A binder for this site on an AcrR family transcriptional regulator from Actinomycetes faced a problem of mixed chemistry. The target's helices presented acidic and basic side chains interspersed with histidines and small nonpolar patches. Covering such a surface displaces water from charged groups as well as greasy ones, a cost that new interactions must repay.

The target sequence was: MAESMNRADARRNRVRIVDAARAAFSDHGLEVSAAAVARHAGVGTATLYRHFPTRSDLIDAVFGHEIEHCLAILADAARTSDPWRGLGKALDAVVELELAAPGLASLITTSDRSAPLLEGFDRHVRQDLERLAARVRDTREARPDLTSGDIALLLTGVRAIAVGGGPHIRARCRRYITLITEGLRRHP

The starting design, a 68-residue helical minibinder, was: MSEDDARRARRLADAAEIALIYAERAGDEEIAERARRLLEAVERGDRTPFELVRELHRIVTEFERRRR

Predicted starting complex, target first:
């Protein structure tokens, strides 16, 4: 009983920190200080650090379900019967994650790649898109010169559009995805 | 277990804990129970990460639908 209450207290404390961090990220961006997050949460900085030793740990906790949701969509997309539709869905999922966590794509691209900040996430996204690209090539409907490097280019472009933000961002991203996926098709 | 797999397991556990707390705040006992079961499954290691990700996806999708 005492151990159960202590675990429940720690869970509530952890969720309180996550809520405060989400609000702080929304107001000030992903680079907001640990001290500001601790103050918003009503906890000491030592308490925050004990739960989340690094910024990456905090970002993973705050956006964990958005990240895993994105990965789940990509996994489903990789198995669709129409790999062209699957590719479009996968790229759209990456856009939606950036819109839910503005600045995440920029943080991924500017961090040292040897550092663990969402590196595993980015690797999974690239692997699933590469798998989809292979299926697209297997349809024999794709341009014959499609390369693995083109997948990196697609991902870079989609992220750049989403980071730009602004009015009608979802419609602009959808149009971009439509245009680039049509550009992959073989021309008679 | 690879470091990537450990990180994903931690995300699943954190997401399940967060979903549980939010569902409890909203009074959504059905989602709360599913989140509890997911958290227990992650902690026991009874399922593959793939299965846990699928269940998380179902929980998140249904929770977002009910909040609208």
């Amino acid at each position: 009983m005492a151990e159960s209450m202590n675990r429940a207290d720690a869970r509530r404390n952890r969720v309180r920190i996550v809520d405060a961090a989400r609000a702080a990220f929304s107001d000030h961006g992903l680079e907001v200080s640990a001290a500001a997050v601790a103050r918003h949460a009503g906890v000491g900085t030592a308490t925050l650090y004990r739960h989340f030793p690094t910024r990456s740990d905090l970002i993973d906790a705050v956006f964990g379900h958005e990240i895993e949701h994105c990965l789940a969509i990509l996994a489903d997309a990789a198995r669709t019967s129409d790999p062209w539709r699957g590719l479009g869905k996968a790229l759209d999922a990456v856009v939606e994650l950036e819109l839910a966590a503005p600045g995440l794509a920029s943080l991924i691209t500017t961090s040292d790649r040897s550092a663990p900040l969402l590196e595993g996430f980015d690797r999974h996204v690239r692997q699933d898109l590469e798998r989809l690209a292979a299926r697209v090539r297997d349809t024999r409907e794709a341009r014959p010169d499609l390369t693995s490097g083109d997948i990196a280019l697609l991902l870079t472009g989609v992220r750049a559009i989403a980071v730009g933000g602004g009015p009608h961002i979802r419609a602009r991203c959808r149009r971009y995805i439509t245009l680039i996926t049509e550009g992959l098709r073989r021309h008679p | 277990m690879s470091e990537d797999d450990a990180r994903r397991a931690r995300r699943l556990a954190d997401a399940a804990e967060i979903a549980l707390i939010y569902a409890e705040r909203a009074g959504d006992e059905e989602i709360a129970e599913r989140a509890r079961r997911l958290l227990e499954a992650v902690e026991r290691g009874d399922r593959t990460p793939f299965e846990l990700v699928r269940e998380l996806h179902r929980i998140v999708t249904e929770f977002e639908r009910r909040r609208r």

Every structure and every effect on binding described here came from computation rather than experiment.

The binder engaged the target through helices 1 and 3. Each variant was made from, and compared with, the running best, initially the starting design. Replaced residues always belong to the binder, and target residues are identified as such.

Changing Leu12 to Ile in helix 1 was predicted to strengthen binding. Both side chains lay against target Glu68, so the contacts did not explain the gain, although branching closer to the backbone may have given a neater fit. This variant became the running best.

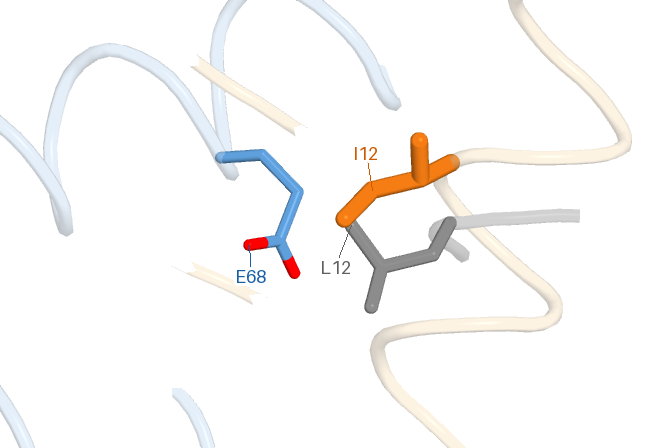
Leu12 to Ile beside target Glu68, with the old side chain in gray, the new one in orange and the target residue in blue. Each close-up shows one of several predicted models, with close polar atoms joined by dashes; the text counts only contacts that most of the models share.

With Val53 to Leu in helix 3, the modelled interface deteriorated sharply. Valine had rested against target Glu68, whereas the leucine variant could not be placed reliably on the target. The longer side chain probably needed more room than this spot offered, and valine stayed.

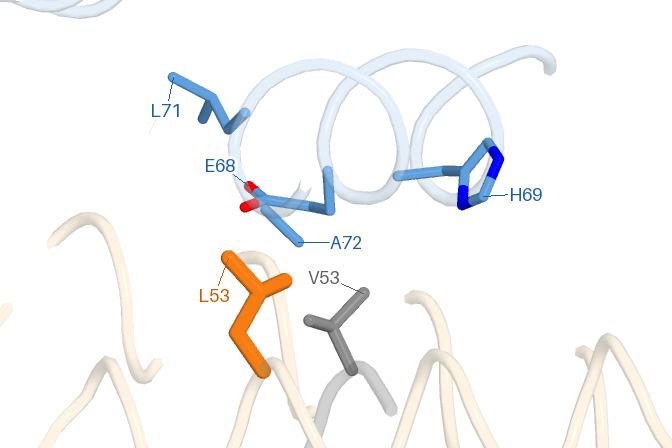
Val53 to Leu, with target Glu68, His69, Leu71 and Ala72.

The combination of Arg8 to Pro, Arg25 to Asp and Arg54 to Tyr was predicted to weaken binding greatly and was discarded, having no dependable bound arrangement. In helix 1, Arg8 had formed a salt bridge with target Glu68, and Arg25 with target Asp19; Arg54 in helix 3 had lacked a steady partner. Proline could have disrupted the helix and aspartate could have repelled target Asp19, but their effects were not separated.

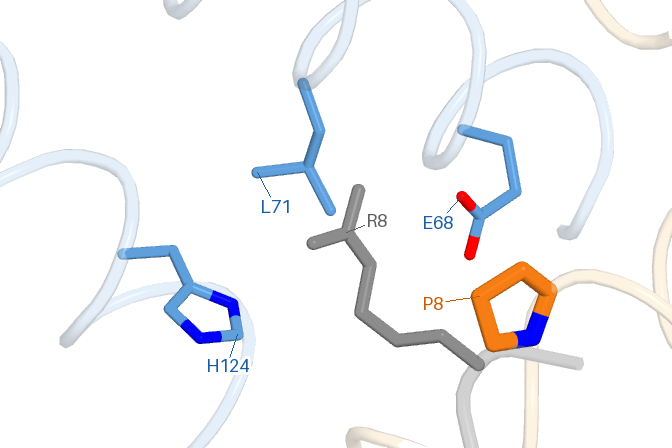
Arg8 to Pro, with target Glu68, Leu71 and His124.

Arg8 to Tyr together with Val60 to Gln was predicted to diminish binding severely. No convincing complex emerged, and the running best stood. Tyrosine could not reproduce the arginine's charge pairing with target Glu68, while glutamine put a polar group where valine, in helix 3, had touched target His65. Either change might have been responsible.

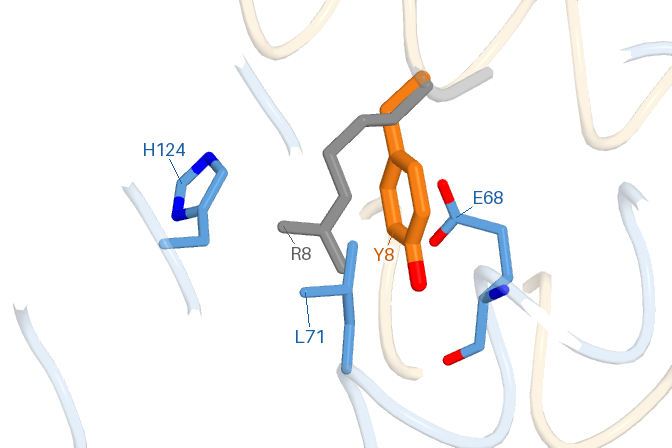
Arg8 to Tyr, overlaid on the earlier design's pose, with target Glu68, Leu71 and His124.

When Ile12 to Val was paired with Ile18 to Thr, the modelled interface deteriorated greatly, leaving the binder's placement uncertain. These helix 1 isoleucines had leaned on target Glu68 and Val18, respectively. Both replacements removed nonpolar bulk, and threonine added a hydroxyl that may have been costly to bury against a valine. Neither was kept.

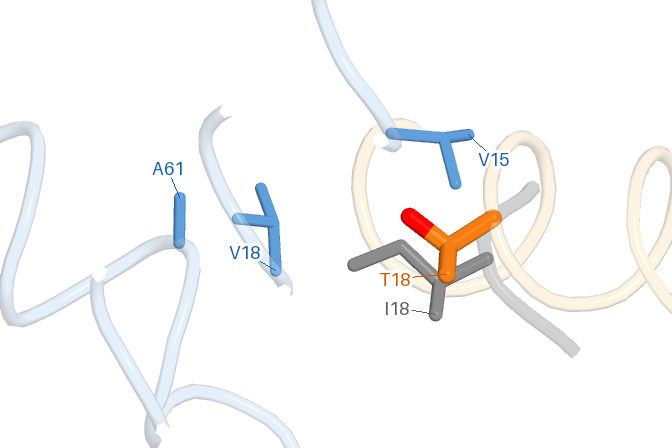
Ile18 to Thr, with target Val15, Val18 and Ala61.

A variant carrying Arg25 to Leu, Phe50 to Asn and Val53 to Ala was predicted to boost binding substantially and became the running best. Position 25 gave up its salt bridge with target Asp19 and merely grazed target Val15. In helix 3, Asn50 retained the phenylalanine's contact with target Ala72 but not with target Asp76, and Ala53 still met target Glu68. Elsewhere, target Arg14 lost its salt bridge to binder Asp14 and gained contact with binder Ile18. Smaller side chains may have let helix 3 settle more comfortably, consistent with the result for leucine at position 53, but no single replacement could be credited.

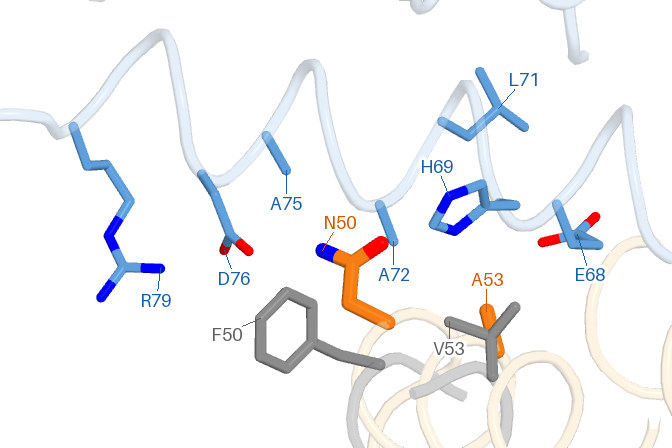
Phe50 to Asn and Val53 to Ala, with target residues including Glu68, Ala72, Ala75 and Asp76.

Introducing Arg7 to Gln and Leu20 to Pro in helix 1 was predicted to weaken binding drastically. Arg7 had sat near the like-charged target Arg123, and Leu20 had only brushed target Arg11. With so little favorable contact at stake, the absence of a credible complex suggested that proline, which lacks a backbone amide hydrogen, had damaged the helix. The pair was dropped.

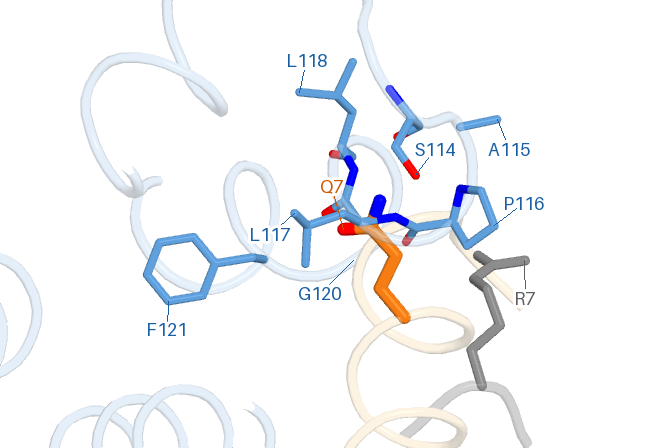
Arg7 to Gln, overlaid on the earlier design's pose, with target residues including Pro116, Leu117, Gly120 and Phe121.

After Arg54 to Asn and Leu56 to His in helix 3, the modelled interface deteriorated markedly, so the running best was unchanged. Arg54 had by now formed a salt bridge with target Asp76, albeit near the positive target Arg79; asparagine only skimmed target His69 and Ala72. His56 preserved the leucine's contact with target His65 and added a hydrogen bond to it. That bond apparently could not offset the lost bridge, the loss of a nonpolar leucine, or both.

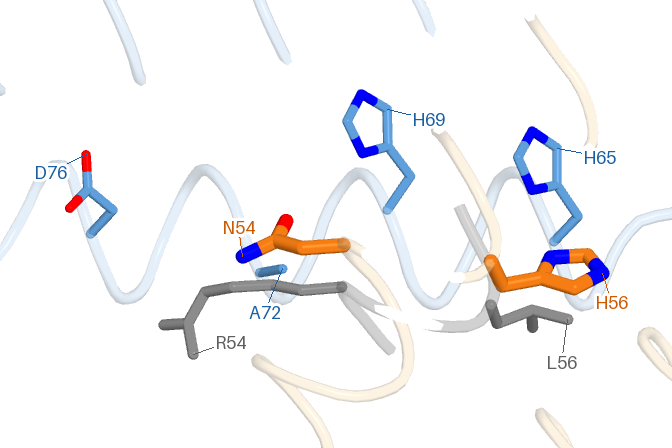
Arg54 to Asn and Leu56 to His, with target His65, His69, Ala72 and Asp76.

Arg11 to Tyr with Leu20 to Lys, both in helix 1, was predicted to diminish binding greatly and was set aside without a reliable bound structure. The binder's Arg11 had lain along target Gly64 and Ile67 while forming salt bridges with target Asp60 and Glu68. A neutral ring could not balance those carboxylates, which was the likelier cause, although the lysine may have contributed.

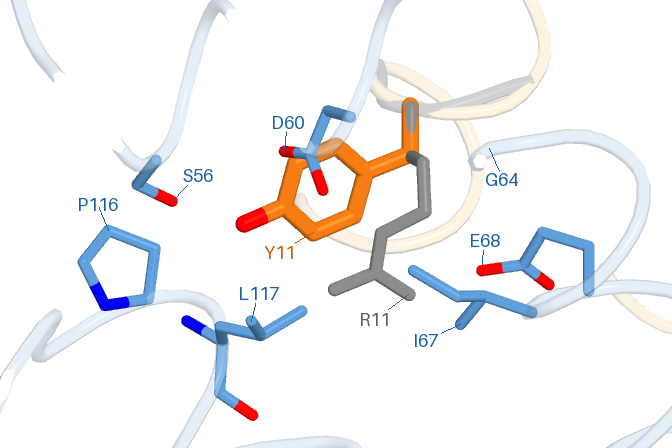
Binder Arg11 to Tyr, overlaid on the earlier design's pose, with target residues including Asp60, Gly64, Ile67 and Glu68.

Together, Asp5 to Glu, Leu25 to Arg and His57 to Gly were predicted to weaken binding and were not retained. Position 5 in helix 1 had no steady partner in either form, and the restored Arg25 did not recover its salt bridge. In helix 3, His57 had hydrogen-bonded to target His65 and nestled against target His69, whereas glycine scarcely reached the former. Losing the ring, and with it some helix stability, was a plausible explanation.

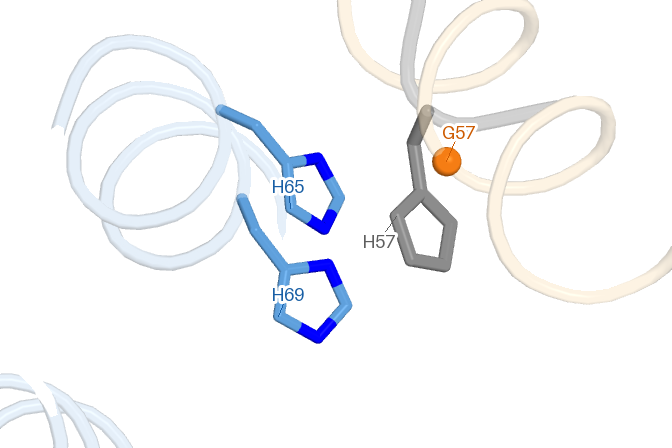
His57 to Gly, with target His65 and His69.

With Asp14 to Ser in helix 1 and Arg54 to His in helix 3, the modelled interface improved, giving a new running best. Asp14 had lacked a steady contact, but serine settled against target Asp60, and the neighboring binder Ala15 reached target Gly64 and His65. His54 touched target Ala72 and exchanged the salt bridge with target Asp76 for a hydrogen bond. Each replacement may have eased like-charge repulsion, near target Asp60 and Arg79 respectively, though their shares were unresolved.

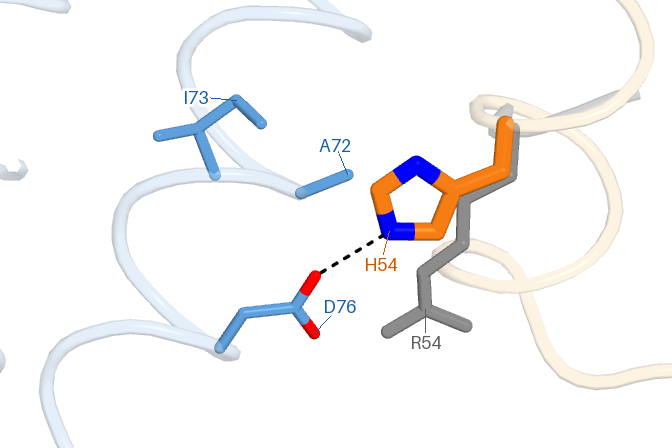
Arg54 to His, with target Ala72, Ile73 and Asp76.

Changing Val60 to Ile in helix 3 left predicted binding about the same. Either residue rested on target His65, and the extra carbon seemed to add nothing useful. The running best kept valine.

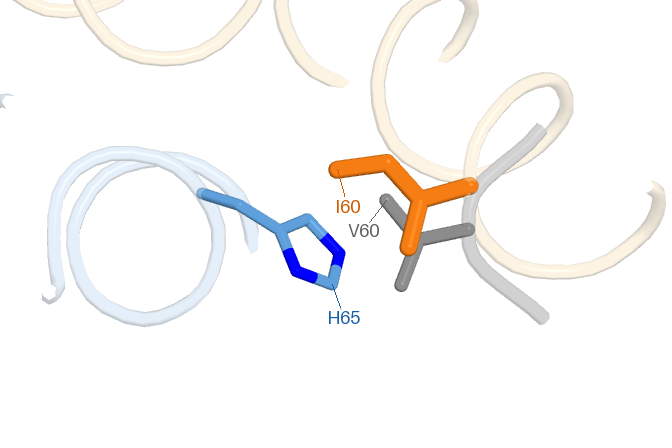
Val60 to Ile, with target His65.

Tyr22 to Val combined with Asn50 to Ile made no appreciable difference to the modelled interface and was not adopted. In helix 1, valine maintained contact with target Val15 but lost the tyrosine's hydrogen bond to target Asp19. In helix 3, isoleucine reached target Ala75 as well as Ala72. The loss and gain may have cancelled, or both may have mattered little.

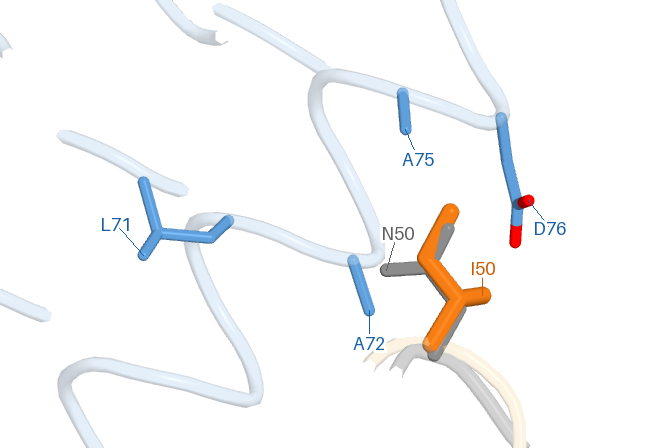
Asn50 to Ile, with target Leu71, Ala72, Ala75 and Asp76.

The helix 1 replacements Asp4 to Ser, Ile21 to Met and Glu24 to Trp were predicted to weaken binding severely and were rejected. Asp4 had paired with target Arg123 and Glu24 with target Arg11, while Ile21 had lain among target Arg11, Arg14 and Val15. The variant had no well-defined position on the target, perhaps because it lost charge pairing at both ends of the helix while gaining bulk.

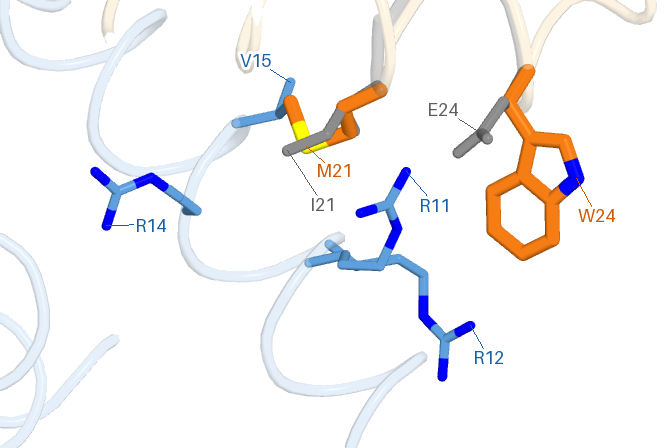
Glu24 to Trp and Ile21 to Met, overlaid on the earlier design's pose, with target Arg11, Arg12, Arg14 and Val15.

On its own, Ile21 to Gln left predicted binding essentially unchanged. Glutamine remained against target Arg11 and Arg14, hydrogen-bonding to the latter, but lost contact with target Val15. Binder Glu17 meanwhile lost its salt bridge to target Arg14. The exchange appeared roughly even, and isoleucine stayed.

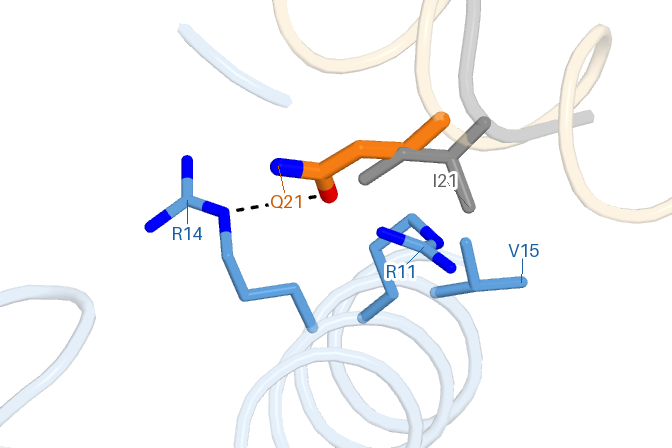
Ile21 to Gln, with target Arg11, Arg14 and Val15.

When Asp4 to Ser accompanied Ile18 to Asp, the modelled interface deteriorated steeply, and neither was carried forward. Serine kept a hydrogen bond to target His124 but forfeited the salt bridge with target Arg123. Asp18 formed a salt bridge with target Arg14 at the expense of the isoleucine's packing against target Arg14, Val18 and Ala61. A carboxylate probably suited this partly nonpolar patch poorly, though the loss at position 4 could also have mattered.

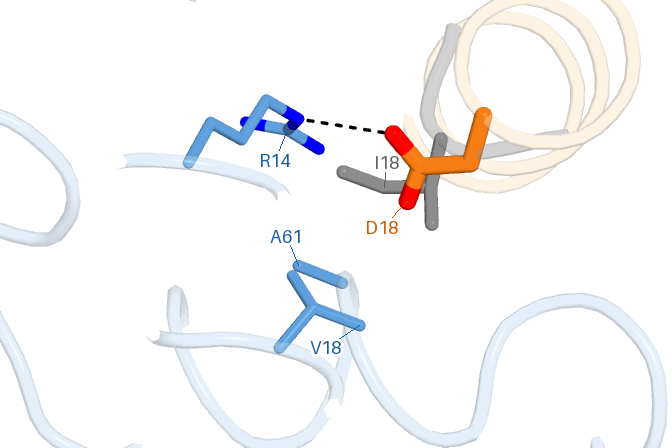
Ile18 to Asp, with target Arg14, Val18 and Ala61.

Arg7 to Thr, Glu17 to Gln and Ile18 to Trp, all in helix 1, were predicted to diminish binding greatly and were discarded. Thr7 and Gln17 had no steady partners, so the salt bridge from Glu17 to target Arg14 was gone. The binder sat differently, with tryptophan hydrogen-bonding to the backbone of target Val32 and touching target Ser33, Ala34, Val37, Arg55 and Leu58. The indole may have been too large for the isoleucine's niche, and its new contacts did not make up for the changes.

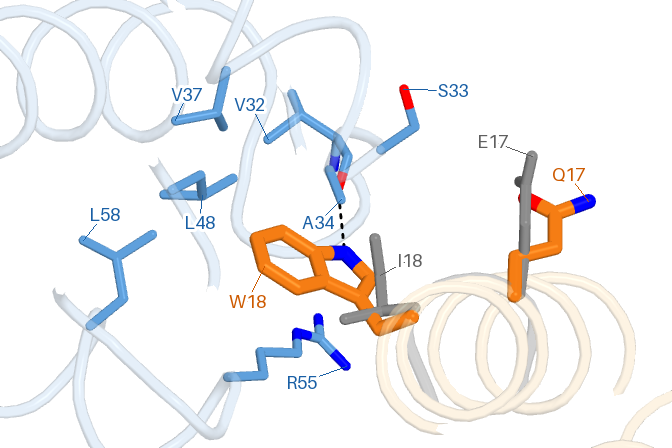
Ile18 to Trp and Glu17 to Gln, with the old binder overlaid on the new pose and target residues including Val32, Ala34, Val37, Arg55 and Leu58.

The best design overall combined Leu12 to Ile, Asp14 to Ser, Arg25 to Leu, Phe50 to Asn, Val53 to Ala and Arg54 to His. It was predicted to bind far more strongly than the starting design, with a confidently modelled interface.

Its sequence was: MSEDDARRARRIASAAEIALIYAELAGDEEIAERARRLLEAVERGDRTPNELAHELHRIVTEFERRRR

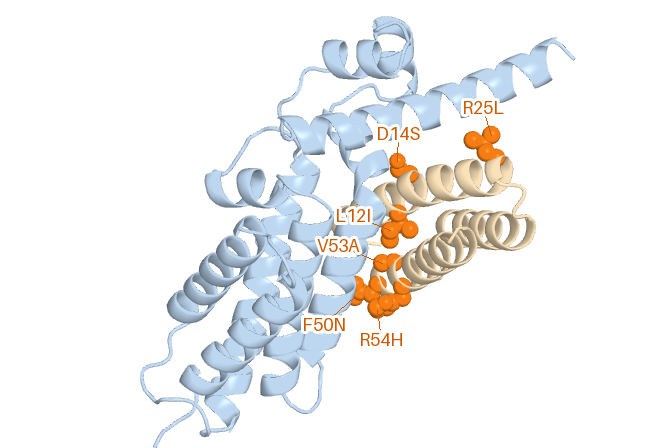
The whole final complex, with the target in pale blue, the binder in pale orange and side chains that differ from the start as orange spheres.

The predictions favored a helix 1 that complemented the target's charges: binder Arg8 and Arg11 at the acidic patch of target Asp60 and Glu68, and binder Asp4, Glu17 and Glu24 opposite target Arg123, Arg14 and Arg11, respectively. Among these, they favored isoleucine at position 12, a medium-sized nonpolar residue at 18 and a small neutral one at 14. On helix 3 they preferred a small side chain at 53, histidines at 54 and 57 to hydrogen-bond with target Asp76 and His65, and aliphatic residues at 56 and 60. Positions 21, 22 and 50 tolerated some variation.

Most of these preferences were inferred from combined replacements, so they were less certain than those isolated at positions 12 and 53. With that reservation, the predictions argued against proline within helix 1, removal of the paired charges just named, glycine at 57, a polar or very bulky residue at 18, and added bulk at 53.